Scientist: The target is adenosylmethionine decarboxylase from Pseudomonadota: MDGLHLTADLYDCQCPAAWLVDAQALAALCNQAVADAGLTRMHDSWVPFPGHNGQPGGVTGVVLLAESHVAIHTWPELGHVTLDVYVCNFSGDNSAKAQQVVDTLVGALQPRRCQHQRLQRGSLQTGQGTAAGLPR

The starting binder is a nanobody: DVQLVESGGGLVQPGGSLRLSCAASESIFRSYGMAWYRQGPGEQRELVAVIFSDGTTSYADSVKGRFTISRDNAKNMVYLLMSNLRPEDTAVYYCNRLNRDPWGQGTQVTVSS

Structure prediction before any mutation:
Amino acid sequence: MDGLHLTADLYDCQCPAAWLVDAQALAALCNQAVADAGLTRMHDSWVPFPGHNGQPGGVTGVVLLAESHVAIHTWPELGHVTLDVYVCNFSGDNSAKAQQVVDTLVGALQPRRCQHQRLQRGSLQTGQGTAAGLPR
Amino acid sequence: DVQLVESGGGLVQPGGSLRLSCAASESIFRSYGMAWYRQGPGEQRELVAVIFSDGTTSYADSVKGRFTISRDNAKNMVYLLMSNLRPEDTAVYYCNRLNRDPWGQGTQVTVSS
């Protein structure tokens, strides 16, 4: 089984404030990103955190896909978002779809700074030097 | 393959209004989220407004209450009605499928007294 796990840490997001504090608004954005990428949503779940000192809390949520997930967490007091997209690959097609979800969300959330990571999970025994599976 | 053509930009005085149009070739699907972005001189491209496939909308805080995004799926058109324009709204405006290639050429909006 060959999986791709993409992460993005987004700082000082300039997006509409609703996407950091309103669970339904964030869900609409994430579900649209999944649909636009051609991935199949099986279920989604969204939990707003309680506010503090009259300020709204963040949101944590997940979109369950036929072959993995999208997960996202927001910290509106910092304008910070962490997200990850995991897909199982039986071909290279899901890798491009996963990247499209990340690109859509980053483009919508408008961070001033972000950090990305790309992790291979459960890789086949083909080795990196023999060039099988993921693009370089 | 989608082509996006923005139009309706121009020179306008502060407080004025413009309506931007985005025509797609045959392939804007009603299932896609669509957005307007803008890029000012020396700035990064920023999201202005989005309309989702279910018709819900979101706006950048800087334009909320002044701009309205809409779509006409029968005509493959997306619109941005801009009112009470300010000099800070000066930019090239683009429509796009939520940050997805390809991008159009954009349409210039200049707000100047």

How does it sit, numbering each chain sequentially rather than by an antibody scheme?

Colleague: The structures and binding changes here are all computed predictions, not observations. The nanobody lies against a mostly helical patch. In CDR2, Phe52 rests on target Trp19, Ala28, Leu29 and Gln32, while Ser53 hydrogen-bonds to that glutamine. Binder Leu47, Val50 and Ser58 also meet Trp19. CDR1 touches target Asp36, and CDR3 reaches target Asp36, Gln100, Thr104 and Gly107.

Scientist: The best design so far is our template, and mutations are always in the binder. CDR1's Gly33 only grazes target Gln32 and Asp36. Is p.Gly33Ala favourable or unfavourable?

Colleague: Unfavourable, by prediction. The variant has no reliable pose, perhaps because a methyl is hard to accommodate in this arrangement.

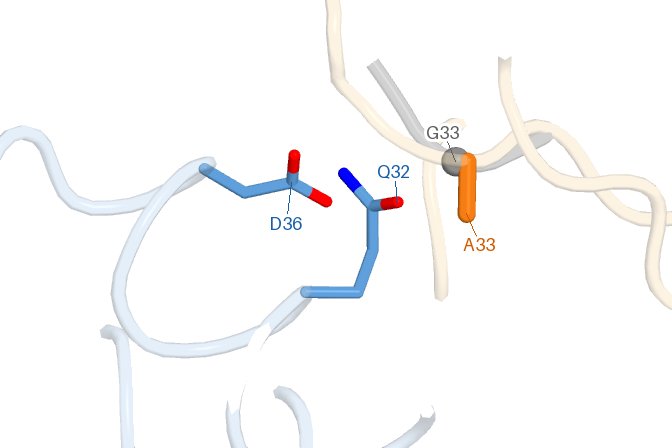
The p.Gly33Ala variant is laid onto the earlier pose, with the old residue gray, the new one orange, and target Gln32 and Asp36 blue. Here and below, any dashes link polar atoms that lie close in one sampled model; a bond that most other predictions lack is treated as absent in the text.

Scientist: Nearby Ser31 brushes the same target pair. How does a variant with p.Ser31Ala and p.Gly33Tyr bind?

Colleague: It is predicted to bind far more weakly than the template, and its placement is uncertain. Tyrosine may crowd the helix, but the two mutations' effects cannot be separated.

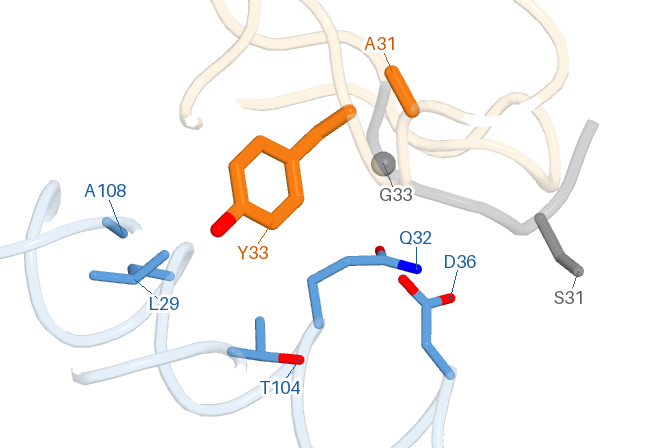
Mutations p.Ser31Ala and p.Gly33Tyr appear with target Leu29, Gln32, Asp36, Thr104 and Ala108.

Scientist: Tighter or looser after changing only that serine, with p.Ser31His?

Colleague: Much looser in the model, with no trustworthy pose. The ring may not suit this loop.

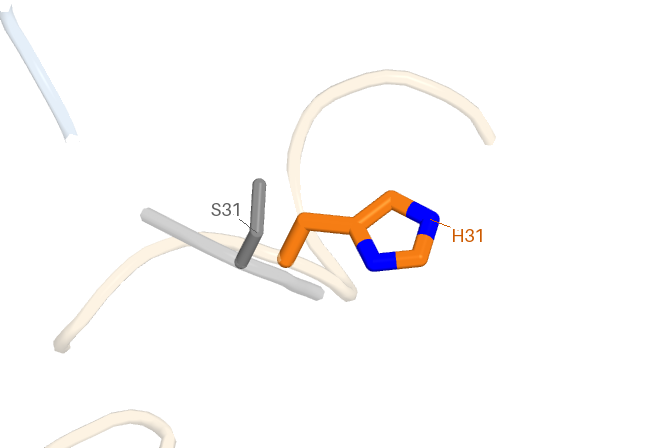
Mutation p.Ser31His is shown with no target residue close enough to draw.

Scientist: Tyr32 in CDR1 leans on target Asp36. Is p.Tyr32Arg favourable?

Colleague: It is computed to be strongly unfavourable, and no clear pose emerges. Arginine can pair with aspartate, but the tyrosine's packing may matter more here.

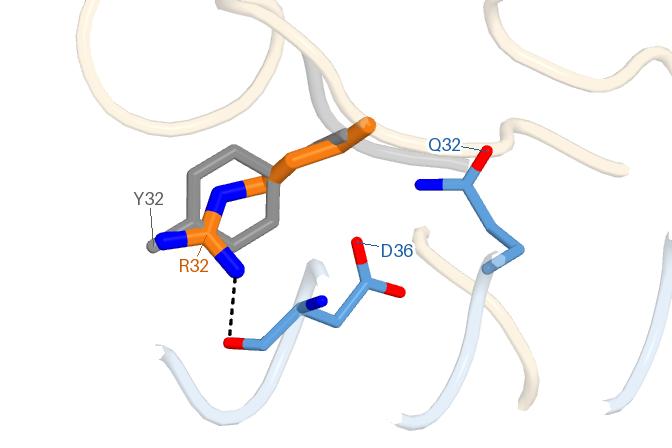
Mutation p.Tyr32Arg appears with target Gln32 and Asp36.

Scientist: This step combines p.Gly33Asp, beside target Gln32 and Asp36, with p.Leu98Arg in CDR3, where leucine rests on target Thr104. How does it compare?

Colleague: Predicted binding is far weaker than the template's, with no dependable pose. Repulsion from target Asp36 or burial of either new charge could be responsible.

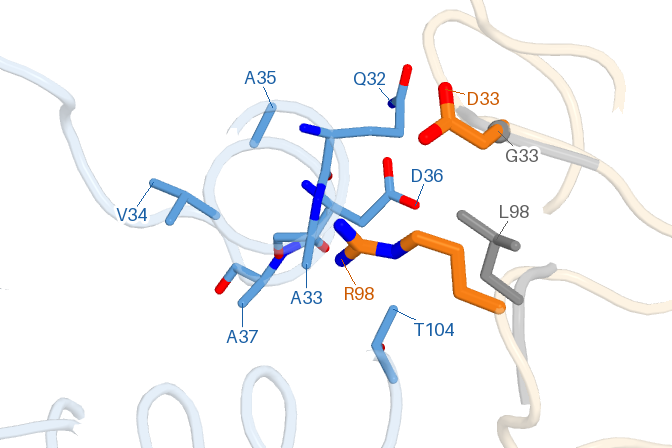
Mutations p.Gly33Asp and p.Leu98Arg are laid onto the earlier pose, with target Gln32 through Ala37 and Thr104.

Scientist: Tighter or looser after p.Ser31Gly, which removes the side chain from the residue skimming target Gln32 and Asp36?

Colleague: Much looser, as modelled, and the pose is uncertain. Glycine may make CDR1 too flexible. The starting design remains the template.

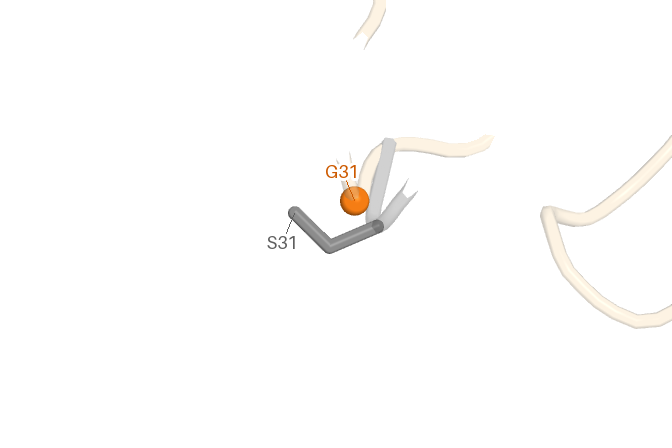
Mutation p.Ser31Gly is laid onto the earlier pose, with no target residue near enough to draw.

Scientist: CDR2's Ser58 touches and hydrogen-bonds to target Trp19, while CDR3's Asp101 has no lasting target contact. Are p.Ser58Val and p.Asp101Pro together favourable?

Colleague: Favourable, by prediction, so both enter the template. Val58 gives up the hydrogen bond but lies against target Pro16 and Trp19. Pro101 makes no stable contact, and binder Arg100 loses its bond to the backbone of target Asp36. Valine plausibly suits those two largely nonpolar rings, though proline could contribute by shaping CDR3.

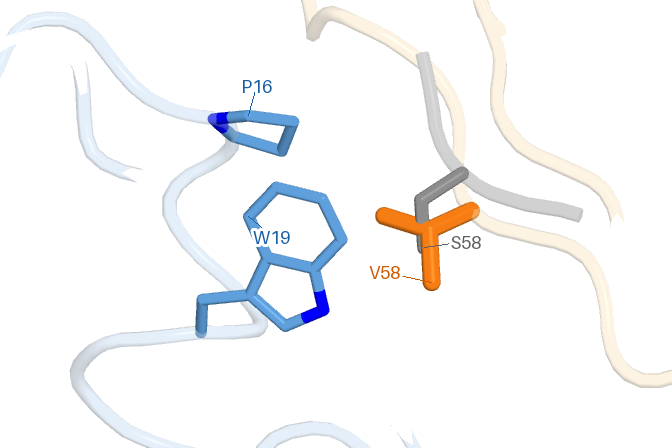
Mutation p.Ser58Val appears with target Pro16 and Trp19.

Scientist: Gly33 still only grazes target Gln32 and Asp36. How does p.Gly33Ala compare with this template?

Colleague: It is predicted to bind far more tightly, and becomes the template. Ala33 nestles against target Gln32 and bonds to it through its own backbone. Binder Thr56 gains a hydrogen bond to target Gln24 and contact with Ala28. Backbone bonds disappear from binder Arg45 and Leu47 to target Gln110, and from binder Ser53 to Gln32. This suggests a shifted seating, perhaps made possible by Val58 and Pro101, since the same mutation fares worse without them.

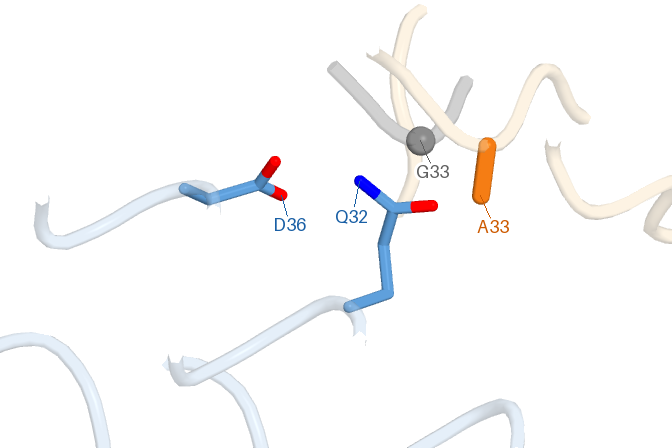
Mutation p.Gly33Ala appears with target Gln32 and Asp36.

Scientist: Binder Leu98 now just reaches target Trp19 and Leu29. Tighter or looser after p.Leu98Val?

Colleague: Much looser in the prediction. Valine keeps no consistent contact, probably because it is too short to reach that hydrophobic surface.

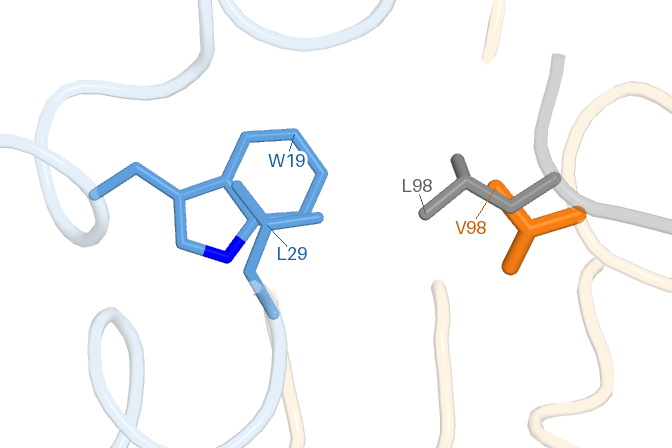
Mutation p.Leu98Val appears with target Trp19 and Leu29.

Scientist: Binder Phe52 covers target Trp19, Ala28, Leu29 and Gln32. Is p.Phe52Leu favourable or unfavourable?

Colleague: Unfavourable, as computed. Leucine keeps Ala28 and Gln32 but loses Trp19 and Leu29, so the ring seems to span the patch better. Binder Leu47 and Ser53 regain hydrogen bonds, while Ala33 and Thr56 lose theirs.

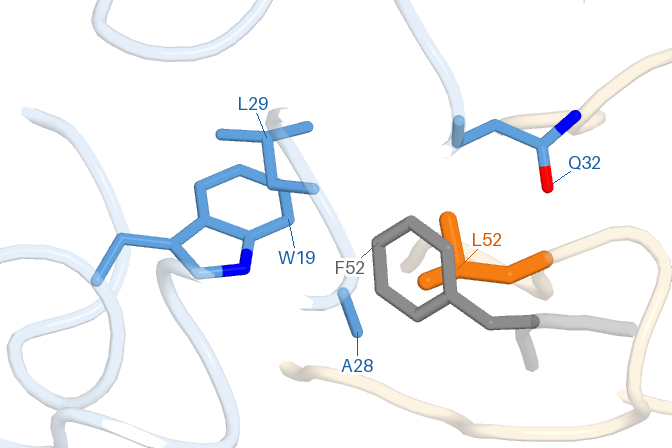
Mutation p.Phe52Leu appears with target Trp19, Ala28, Leu29 and Gln32.

Scientist: Take p.Phe52Trp at that position, together with p.Val58Met, where valine meets target Pro16 and Trp19. How does that variant bind?

Colleague: Far more weakly than the template, the model predicts, with no convincing pose. Either larger side chain might overfill the space around target Trp19.

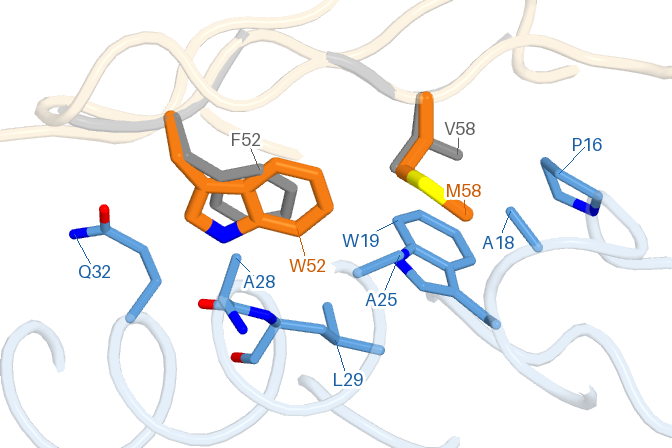
Mutations p.Phe52Trp and p.Val58Met are laid onto the earlier pose, with target Pro16, Ala18, Trp19, Ala25, Ala28, Leu29 and Gln32.

Scientist: The backbone of binder Ser31 now bonds to target Gln32. Tighter or looser after p.Ser31Lys?

Colleague: Much looser, by prediction, although that bond survives. Binder Ala33 loses its bond to Gln32 and Thr56 releases target Gln24 and Ala28, while binder Leu47 and Ser53 recover backbone bonds. Lysine may act indirectly, by changing how the loops sit.

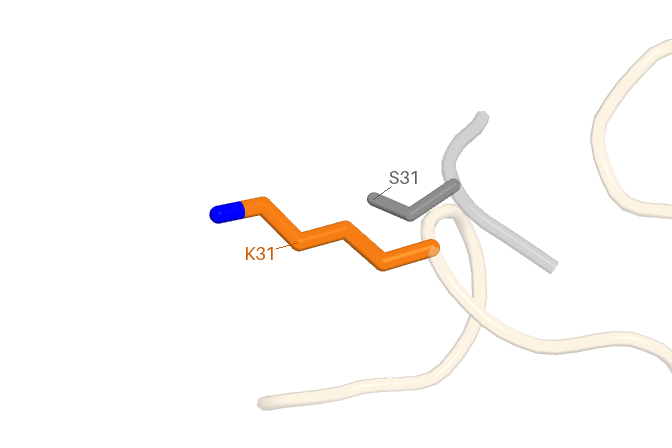
Mutation p.Ser31Lys is shown with no target residue within drawing range.

Scientist: Arg97 in CDR3 has no regular contact with the target. Is p.Arg97Asp favourable?

Colleague: It is predicted to be strongly unfavourable, leaving the pose unresolved. Direct contacts don't explain this, though reversing the charge might disturb CDR3 or repel target Asp36.

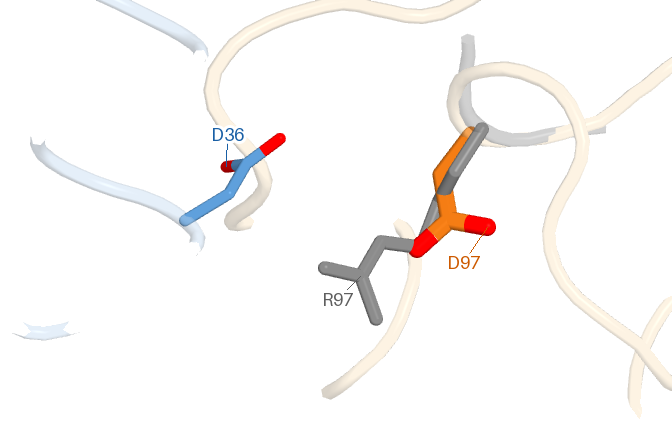
Mutation p.Arg97Asp is laid onto the earlier pose, with target Asp36.

Scientist: CDR2's Thr56 bonds to target Gln24 and touches Ala28. How does p.Thr56Lys compare?

Colleague: Its modelled binding is far weaker than the template's. Lysine finds no lasting partner, and binder Ser31 and Ala33 lose their bonds to target Gln32. Contacts regained by binder Leu47, Ser53 and Leu98 apparently don't compensate. The short, polar threonine may help hold the seating.

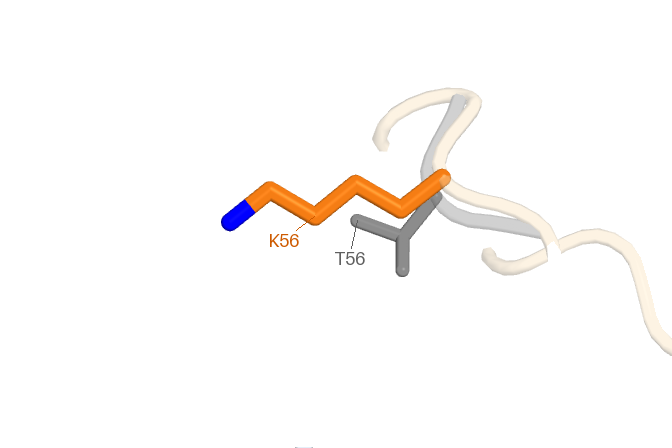
For p.Thr56Lys, the old binder is laid onto the new pose, with no target residue close enough to draw.

Scientist: Binder Leu98 still only brushes target Trp19 and Leu29. Tighter or looser after p.Leu98Phe?

Colleague: Tighter in the prediction, so it joins the template. Phenylalanine presses against target Trp19, Leu29 and Ala108, probably filling space that leucine leaves open. Binder Ser53 regains its bonds to target Gln32 as binder Ala33 loses its own, and binder Asn99 bonds to the backbone of target Thr104.

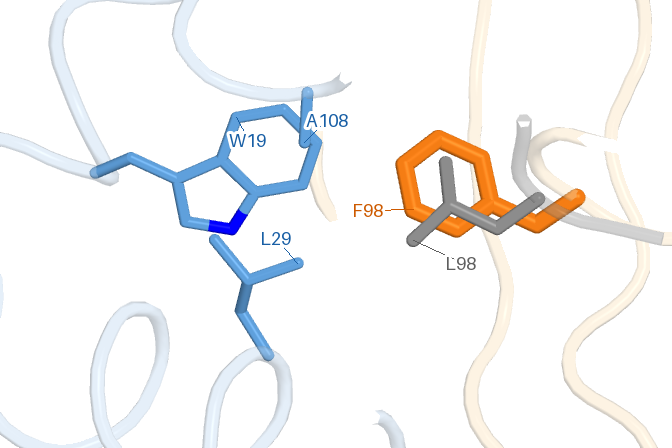
Mutation p.Leu98Phe appears with target Trp19, Leu29 and Ala108.

Scientist: Binder Val58 now sits against target Pro16, Trp19 and Ala25. Is p.Val58Ile favourable or unfavourable?

Colleague: Unfavourable, as modelled. Isoleucine touches the same residues, so the contacts don't explain it. The extra carbon may simply fit less well.

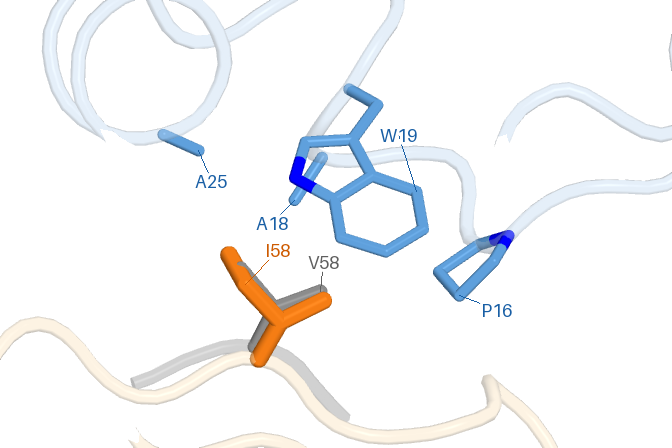
Mutation p.Val58Ile appears with target Pro16, Ala18, Trp19 and Ala25.

Scientist: CDR2's Tyr59 skims target Pro16. How does the p.Tyr59Phe variant bind?

Colleague: It is expected to bind about as the template does, so tyrosine stays. Phenylalanine makes the same glancing contact, suggesting that the hydroxyl adds little.

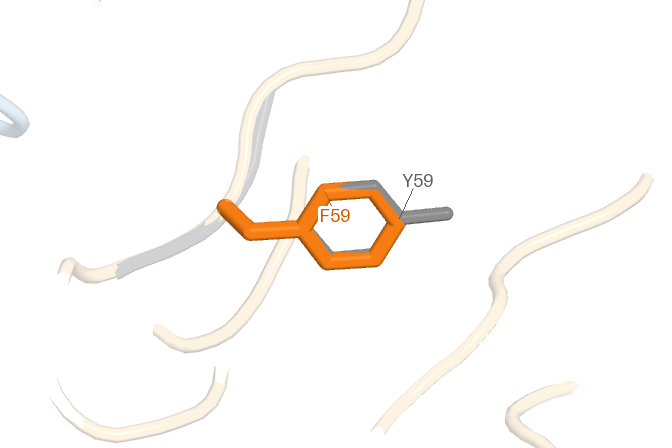
Mutation p.Tyr59Phe is shown with no target residue near enough to draw.

Scientist: Which design comes out best overall?

Colleague: The one carrying p.Gly33Ala, p.Ser58Val, p.Leu98Phe and p.Asp101Pro. It has a confidently modelled interface and is predicted to bind far better than the start: DVQLVESGGGLVQPGGSLRLSCAASESIFRSYAMAWYRQGPGEQRELVAVIFSDGTTVYADSVKGRFTISRDNAKNMVYLLMSNLRPEDTAVYYCNRFNRPPWGQGTQVTVSS

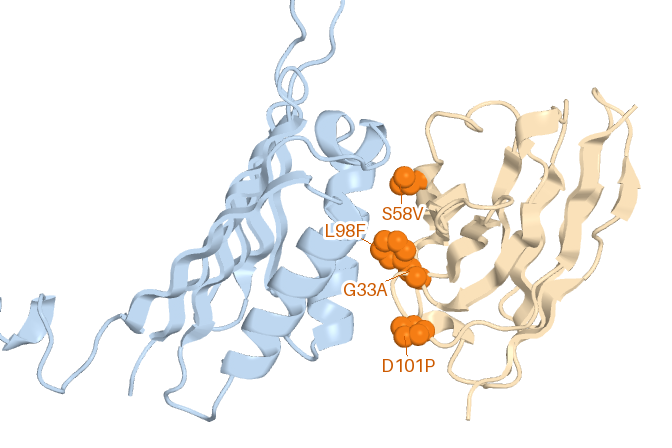
The whole final complex is shown with the target pale blue, the binder pale orange, and side chains that differ from the start as orange spheres.

Scientist: What does this target want from a binder?

Colleague: The predictions favour a closely fitted hydrophobic cover around target Trp19, extending to Pro16 and Leu29. The binder supplies it with phenylalanines at 52 and 98 and a compact valine at 58, supported by Leu47 and Val50. Valine's gain over serine is never separated from Pro101's contribution.

Around that core they favour small residues: binder Ser31, Ala33 and Ser53 at target Gln32, and binder Thr56 at target Gln24. Ala33 helps only once Val58 and Pro101 are present. Binder Asp61 and Asn99 add bonds to the target backbone at Ala17 and Thr104.

They argue against shrinking binder positions 52 or 98, enlarging Val58, replacing Ser31, or reversing the charge of Arg97. Every variant that introduces a charged side chain at the interface is predicted to bind far more weakly.